Researcher: The surface in question is a patch of helices and an adjoining loop, mixing hydrophobic and charged side chains, on a head-tail connector protein from an unclassified Caudoviricetes phage.

The target sequence is: MTEPDFITIDQLRHQLNLAPDEGEDSMLALYCSAAEKSVRNHINREIYADGAEIPEEDITGMHICDDLIIGMLMTASSFWQTRELNSVGIEVYKVPQLVDLTIGIYRERVL

The starting design, an 81-residue minibinder, is: SKEMQKFMRMAVLRGLIAEFKKKLQKLVDKGASLEKLKSFRDKFKEAIKEYPGDEDKDIRKLKKEILEEADRLFEEAKASQ

Folding the sequences together gives this model.
Amino acid sequence: MTEPDFITIDQLRHQLNLAPDEGEDSMLALYCSAAEKSVRNHINREIYADGAEIPEEDITGMHICDDLIIGMLMTASSFWQTRELNSVGIEVYKVPQLVDLTIGIYRERVL
Amino acid sequence: SKEMQKFMRMAVLRGLIAEFKKKLQKLVDKGASLEKLKSFRDKFKEAIKEYPGDEDKDIRKLKKEILEEADRLFEEAKASQ
Repeated sequence: MTEPDFITIDQLRHQLNLAPDEGEDSMLALYCSAAEKSVRNHINREIYADGAEIPEEDITGMHICDDLIIGMLMTASSFWQTRELNSVGIEVYKVPQLVDLTIGIYRERVL
Repeated sequence: SKEMQKFMRMAVLRGLIAEFKKKLQKLVDKGASLEKLKSFRDKFKEAIKEYPGDEDKDIRKLKKEILEEADRLFEEAKASQ
């Protein structure tokens, strides 16, 4: 189990409106880590911790920022909600489809 | 989704110009030559131009603003020598 680099279990609980004892910590941490990896893969560039030195040759590297954290939390929220819909685990290879479904649920449609 | 893709692209572009400003200042502080400052600005501008999303008018607008800001920051750095 990898620990998340940028977002926290507390942030995810808050995003999901979970009670402090709701949700298993290890599963929430897994979703956070998976969301961070998904965002890294999507933007296809290195994300550095605040204050970390970006190598001079890395022209497109960037530090973590609030917009990326928001994107990571939205992604982790979608993983959690898909788990609630499926009781058999996470379909990792379906991540883009999963995010699309979840975003639709969160956004109120005009229709 | 297209909406999430656009959100992340805008976030990356905004992050890139913020990082450019920091990296440019570090080069100035180290005494980098004018040629090195020009090369850095040019490489950055090419990276911005190559970044995906030009089908979206808001992405195109943001890119234009970023390219203009990079040139402005370069001129400030040049003047500080």

Modeller: Every structure and every effect on binding discussed here is predicted by computer rather than measured. The starting design cannot be placed reliably on the target. Each step is compared with the incumbent, the best design so far.

Researcher: Do Met4Ile and Phe7Arg, in the binder's first helix, impair binding?

Modeller: Yes, predicted binding is impaired. The pair adds a branched side chain and trades an aromatic ring for a charge, but neither design docks convincingly, so contacts offer no explanation.

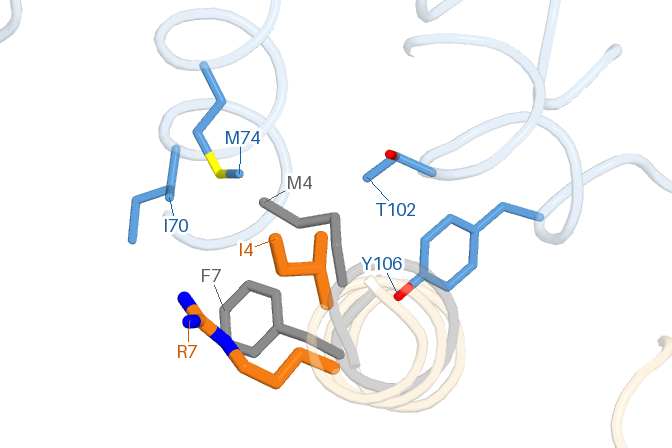
Met4Ile and Phe7Arg, with old side chains in gray, new ones in orange, and target Ile70, Met74, Thr102 and Tyr106 in blue. Only one of the repeated predictions is pictured each time, with dashes for its possible hydrogen bonds; the discussion ignores those that don't recur across predictions.

Researcher: Is Arg14Asp with Leu16Lys stronger, weaker or unchanged?

Modeller: Weaker, by prediction. One charge on the first helix is reversed and another added. Again there is no dependable interface to interpret, and the starting design stays.

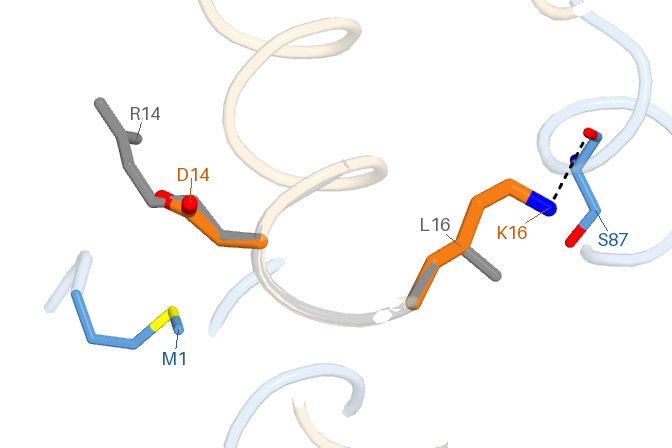
Arg14Asp and Leu16Lys, with target Met1 and Ser87.

Researcher: Summarise the consequence of Leu16Asn alone.

Modeller: Greatly enhanced predicted binding, making this the incumbent. The binder now has a defined position, with its Asn16 hydrogen-bonding to Arg45 and the Thr60 backbone in the target's loop. A short, neutral amide probably suits this polar spot, whereas leucine's side chain cannot form such bonds.

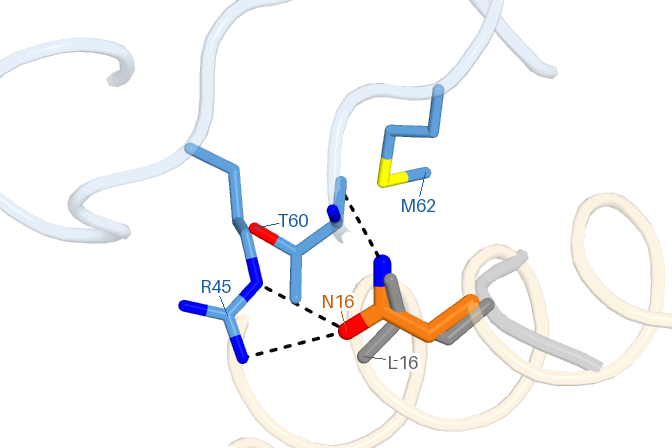
Leu16Asn, with target Arg45, Thr60 and Met62.

Researcher: Does the neighbouring substitution Gly15Ser impair binding?

Modeller: Yes, in the model it does. Glycine only grazes target Met62, and serine packs against it. However, binder Glu19 moves from target Met62 to Ile54 and loses its bond to the His63 backbone, while binder Lys23 loses its bond to the target's Ile59 backbone. Those losses may outweigh the added packing.

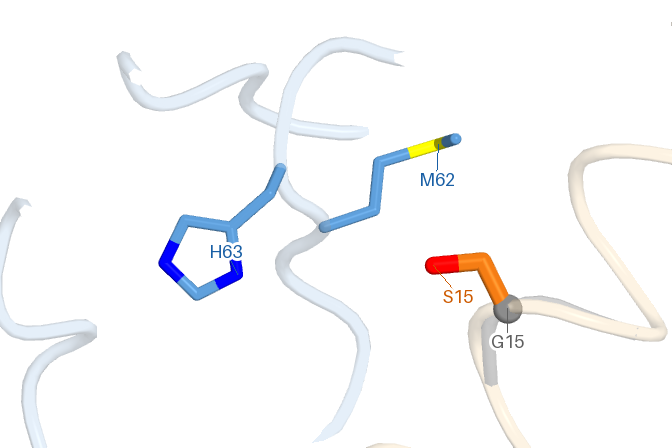
Gly15Ser, with target Met62 and His63.

Researcher: Where does Glu19Asn fall: stronger, weaker or no change?

Modeller: It is predicted to be weaker. From the first helix, glutamate lies against target Met62 and His63 and hydrogen-bonds to the latter's backbone and side chain. Asparagine bonds to the target's Gly61 backbone instead, and binder Lys23 swaps a backbone bond from target Ile59 to Pro55. The shorter, uncharged side chain seems a poorer partner for the histidine.

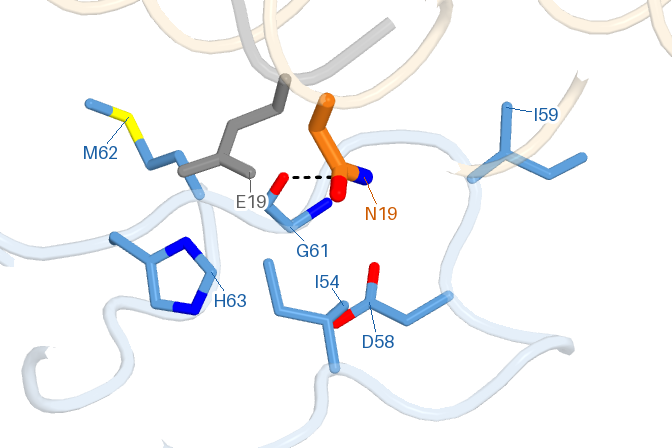
Glu19Asn, with target residues including Gly61, Met62 and His63.

Researcher: What follows from Gly15Ser with Lys23Arg?

Modeller: Reduced computed binding. Lys23, further along the first helix, rests on target Ile54 and bonds to the backbone of Asp58, Ile59 and Gly61. Arginine bonds to the target backbone at Pro55, Glu56 and Asp58. Binder Ser15 only brushes target Met62 and His63, and binder Glu19 again loses its packing and backbone bond there. Either substitution could be responsible.

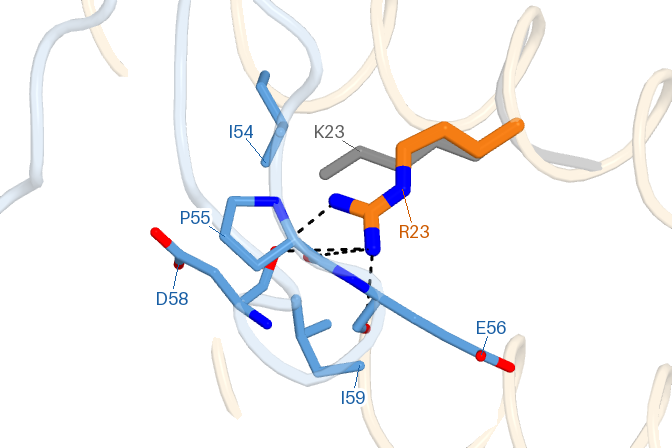
Lys23Arg, with target Ile54, Pro55, Glu56, Asp58 and Ile59.

Researcher: Does Phe7Arg with Ala11Ser harm binding?

Modeller: Yes, predicted binding is severely impaired. In the incumbent, Phe7 lies against target Asp67 and Ile70, and Ala11 against that same aspartate. With both first-helix positions made polar, the binder has no reliable placement. Lost packing is a possible cause, but the two effects cannot be separated.

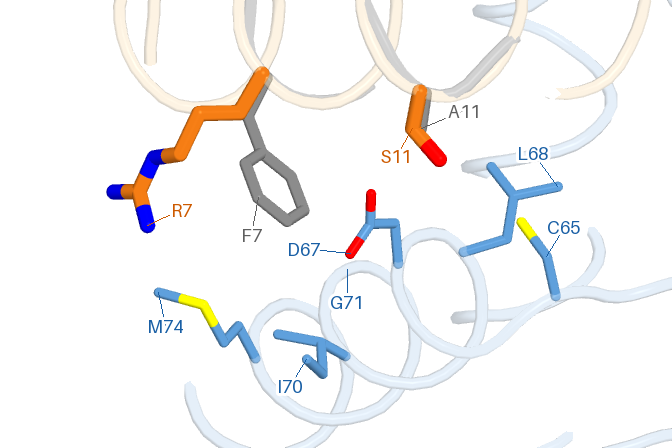
Phe7Arg and Ala11Ser, with target residues including Asp67 and Ile70.

Researcher: Classify Arg14Met as stronger, weaker or unchanged.

Modeller: Much weaker in the prediction. Binder Arg14 forms a salt bridge with target Asp67, which methionine cannot do. The binder shifts, putting its Met14 on target Tyr106, its Phe7 on Leu98 and Val99, and its Met10 on Ile103. The charge pair probably helps hold the first helix in place.

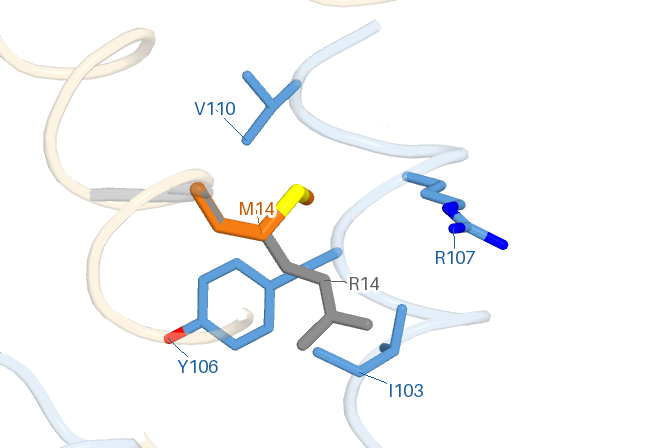
Arg14Met, with target Ile103, Tyr106, Arg107 and Val110.

Researcher: Sum up Glu19Leu with Ala47Asp.

Modeller: Sharply reduced modelled binding, with no trustworthy docking. Leucine cannot replace the glutamate's hydrogen bonds to target His63. On the second helix, aspartate puts a charge where alanine lightly touches target Arg45 and Thr60. Either might unsettle the interface.

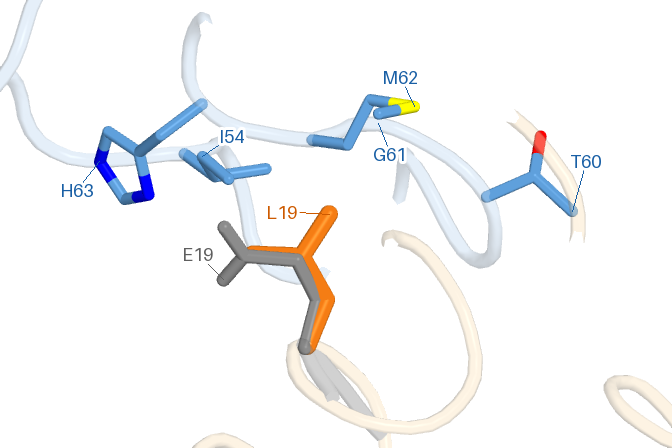
Glu19Leu, with target residues including Met62 and His63.

Researcher: Does Phe7Arg with Ile66Val impair binding?

Modeller: No, it improves predicted binding, and both join Leu16Asn in the incumbent. Arg7 replaces the ring's packing on target Asp67 and Ile70 with a salt bridge to Asp67. Binder Met4, Gln5 and Asn16 gain packing on target Gly71, His42 and Thr60 respectively. Binder Met8 leaves target Ile43, and binder Glu19 loses target Met62 and the His63 backbone bond.

Position 66, in the binder's third helix, has no lasting target contact before or after. The salt bridge is an appealing explanation, but Phe7Arg also appears in two losing pairs and is never isolated.

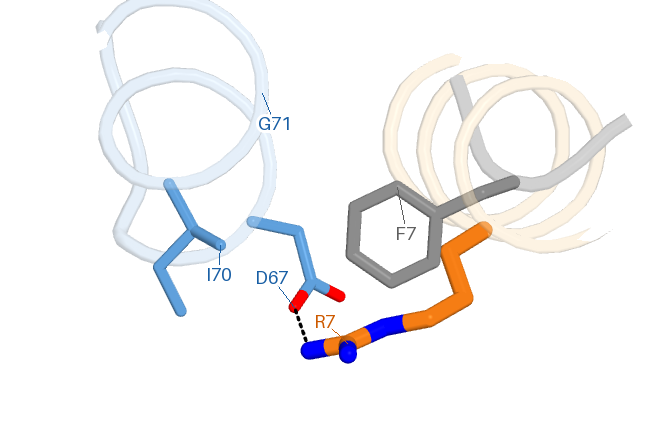
Phe7Arg, with target Asp67, Ile70 and Gly71.

Researcher: Is Gly15Ser with Phe74Tyr stronger, weaker or the same?

Modeller: Far weaker, as computed, and the binder's placement becomes uncertain. Its Gly15 only skims target Met62, and its Phe74, in the third helix, makes no consistent target contact, so the contacts leave this drop unexplained.

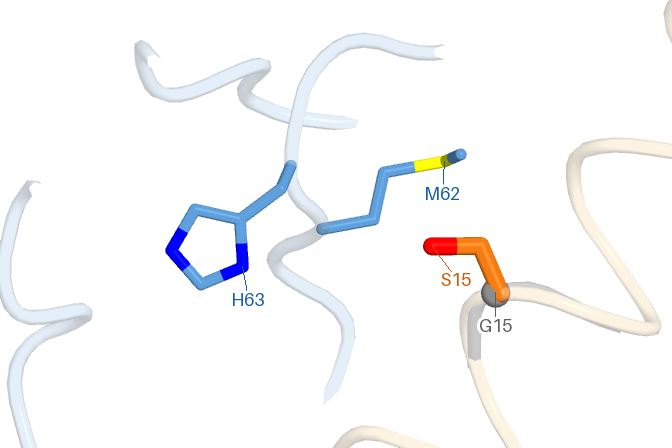
Gly15Ser, with target Met62 and His63.

Researcher: What is the consequence of Val12Ile with Ala47Phe?

Modeller: Greatly reduced predicted binding, without a settled complex. Binder Val12 nestles among target Ile43, Arg45 and Met62, while binder Ala47 just reaches target Arg45 and Thr60. Both substitutions add bulk near the same arginine, so crowding is plausible.

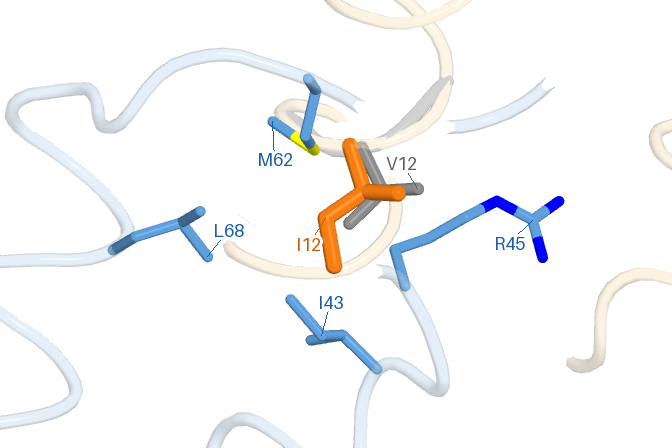
Val12Ile, with target Ile43, Arg45, Met62 and Leu68.

Researcher: Does Gly15Ser with Ser80Ala impair binding?

Modeller: No, modelled binding improves, and both are carried forward. Ser15 turns a glancing contact with target Met62 into packing. Binder Met4 gains packing on target Asp67, and binder Gln5 a backbone hydrogen bond to target His42, while binder Ala11 and Phe44 lose target Asp67 and Ile59 respectively.

Neither residue at binder position 80 steadily meets the target, though alanine may stabilise the third helix. Since Gly15Ser alone loses on an earlier incumbent, any benefit from it probably depends on the surrounding sequence.

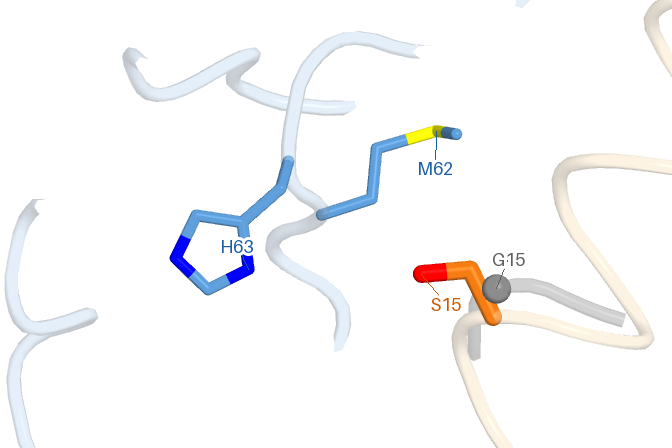
Gly15Ser, with target Met62 and His63.

Researcher: Sort Leu27Phe with Lys43Ser: stronger, weaker or no change?

Modeller: Much weaker by prediction, with no dependable docking. Leu27 in the first helix only grazes target Glu56, as Lys43 in the second does target Ile59. Such light contacts do not account for the loss.

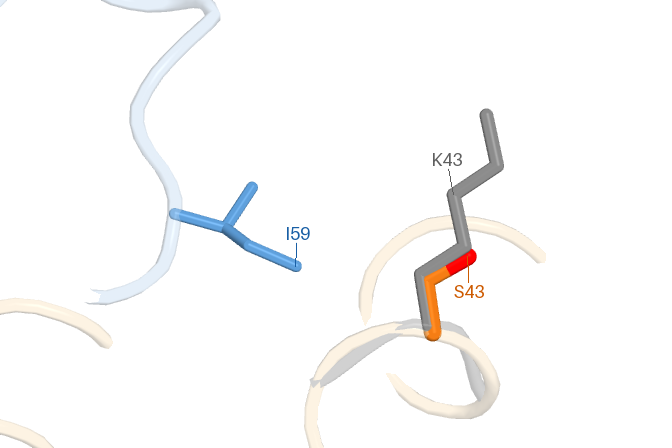
Lys43Ser, with target Ile59.

Researcher: Summarise the effect of Arg9Tyr with Lys30Gln, both in the first helix.

Modeller: Strongly reduced computed binding, and the binder's position is no longer clear. Its Arg9 lies against target His42, while its Lys30 has no persistent contact. A rigid ring may fit there less well than flexible arginine, but the pair also removes two positive charges from a binder facing an acidic target.

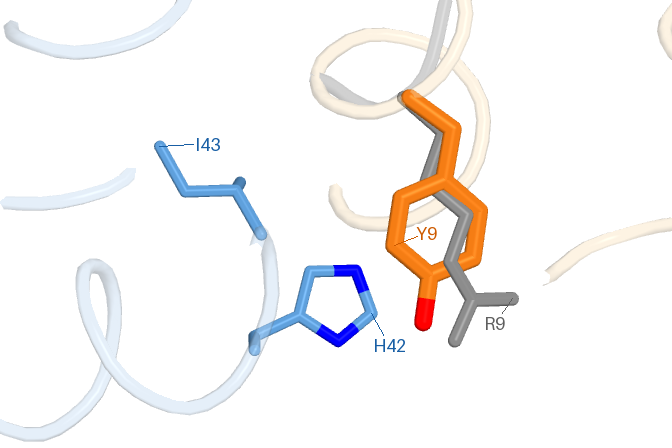
Arg9Tyr, with target His42 and Ile43.

Researcher: Is binding impaired by Glu19Asp with Tyr51Gln?

Modeller: Yes, severely in the model, leaving no reliable interface. In this incumbent Glu19 rests on target Ile54. Tyr51, in a binder loop, covers target Ile43 and Arg45 and hydrogen-bonds to the Ile43 backbone. Aspartate has less reach and glutamine lacks the ring, and either could matter.

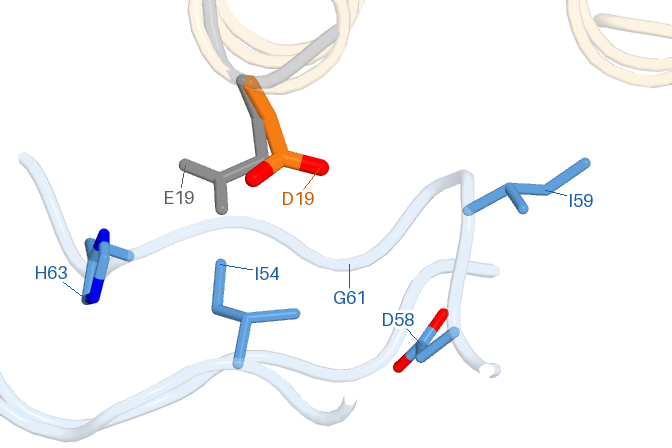
Glu19Asp, with target residues including Ile54, Gly61 and His63.

Researcher: Is Glu19Lys stronger, weaker or unchanged?

Modeller: It is predicted to be far weaker. Glutamate's contact with target Ile54 gives way to an uncertain placement, although the acidic loop might seem to invite lysine. With asparagine also losing, as do the pairs containing leucine and aspartate, this position may need both glutamate's length and its charge.

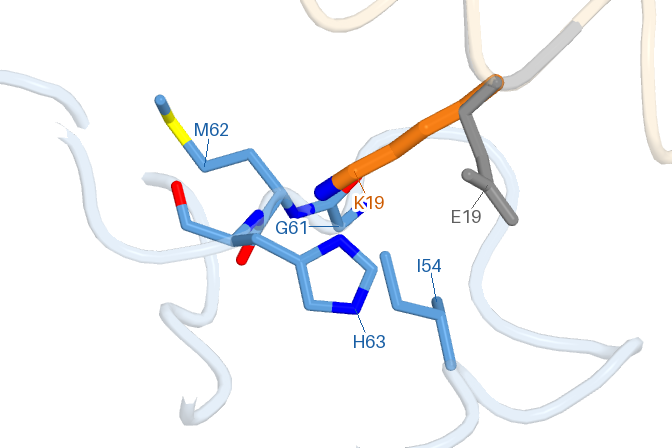
Glu19Lys, with target Ile54, Gly61, Met62 and His63.

Researcher: What does Phe74Tyr do on its own?

Modeller: It greatly reduces predicted binding, and the binder no longer docks convincingly. Its Phe74 has no stable target contact, so the interface gives no reason; the added hydroxyl might disturb the binder's own packing. This substitution may also explain the earlier loss alongside Gly15Ser.

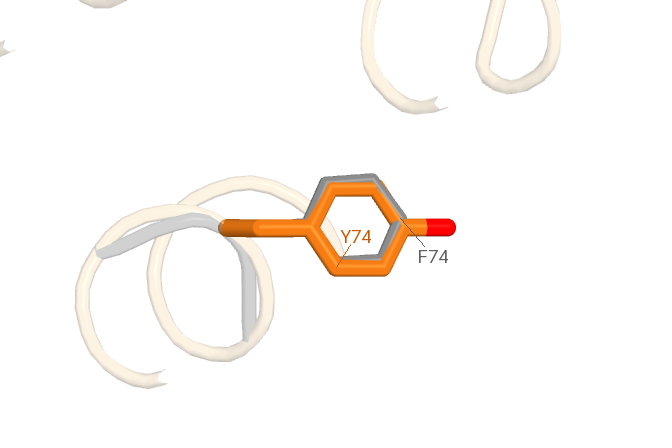
Phe74Tyr, with no target residue near enough to be drawn.

Researcher: Which design is best overall?

Modeller: The one carrying Phe7Arg, Gly15Ser, Leu16Asn, Ile66Val and Ser80Ala. It is predicted to bind far better than the start, with a confidently modelled interface.

Its sequence is: SKEMQKRMRMAVLRSNIAEFKKKLQKLVDKGASLEKLKSFRDKFKEAIKEYPGDEDKDIRKLKKEVLEEADRLFEEAKAAQ

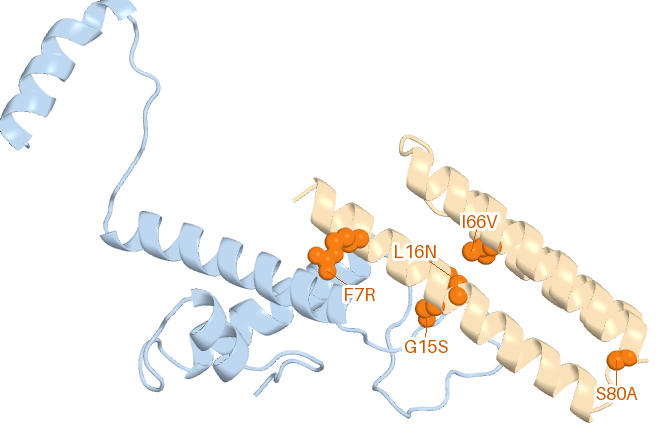
The whole final complex, with the target in pale blue, the binder in pale orange, and side chains that differ from the start as orange spheres.

Researcher: What does this target want from a binder?

Modeller: The predictions favor one helix carrying most of the interface. The clearest preference is a small amide at binder position 16, bonding to target Arg45 and Thr60. Positive charge near target Asp67 also looks useful: binder Arg7 makes the final salt bridge, and Arg14 makes an earlier one.

Hydrophobic packing comes from binder Met4 on target Ile70, Gly71 and Met74, binder Met8 on target Val39 and Leu68, and binder Val12 on target Ile43 and Met62. The binder's Gln5 and Arg9 meet target His42, and its small Ser15 meets Met62. Its long, charged Glu19 and Lys23 lie on target Ile54, with the lysine bonding to the loop backbone. From outside that helix, the binder's aromatic Phe40 and Tyr51 cover target Ile59 and Ile43 respectively.

The predictions disfavor replacing binder Glu19, putting methionine at 14 or tyrosine at 74 and, on paired evidence only, enlarging positions 12 and 47 or replacing Arg9 or Tyr51. They also favor judging substitutions in context, since Phe7Arg and Gly15Ser each appear in both winning and losing designs.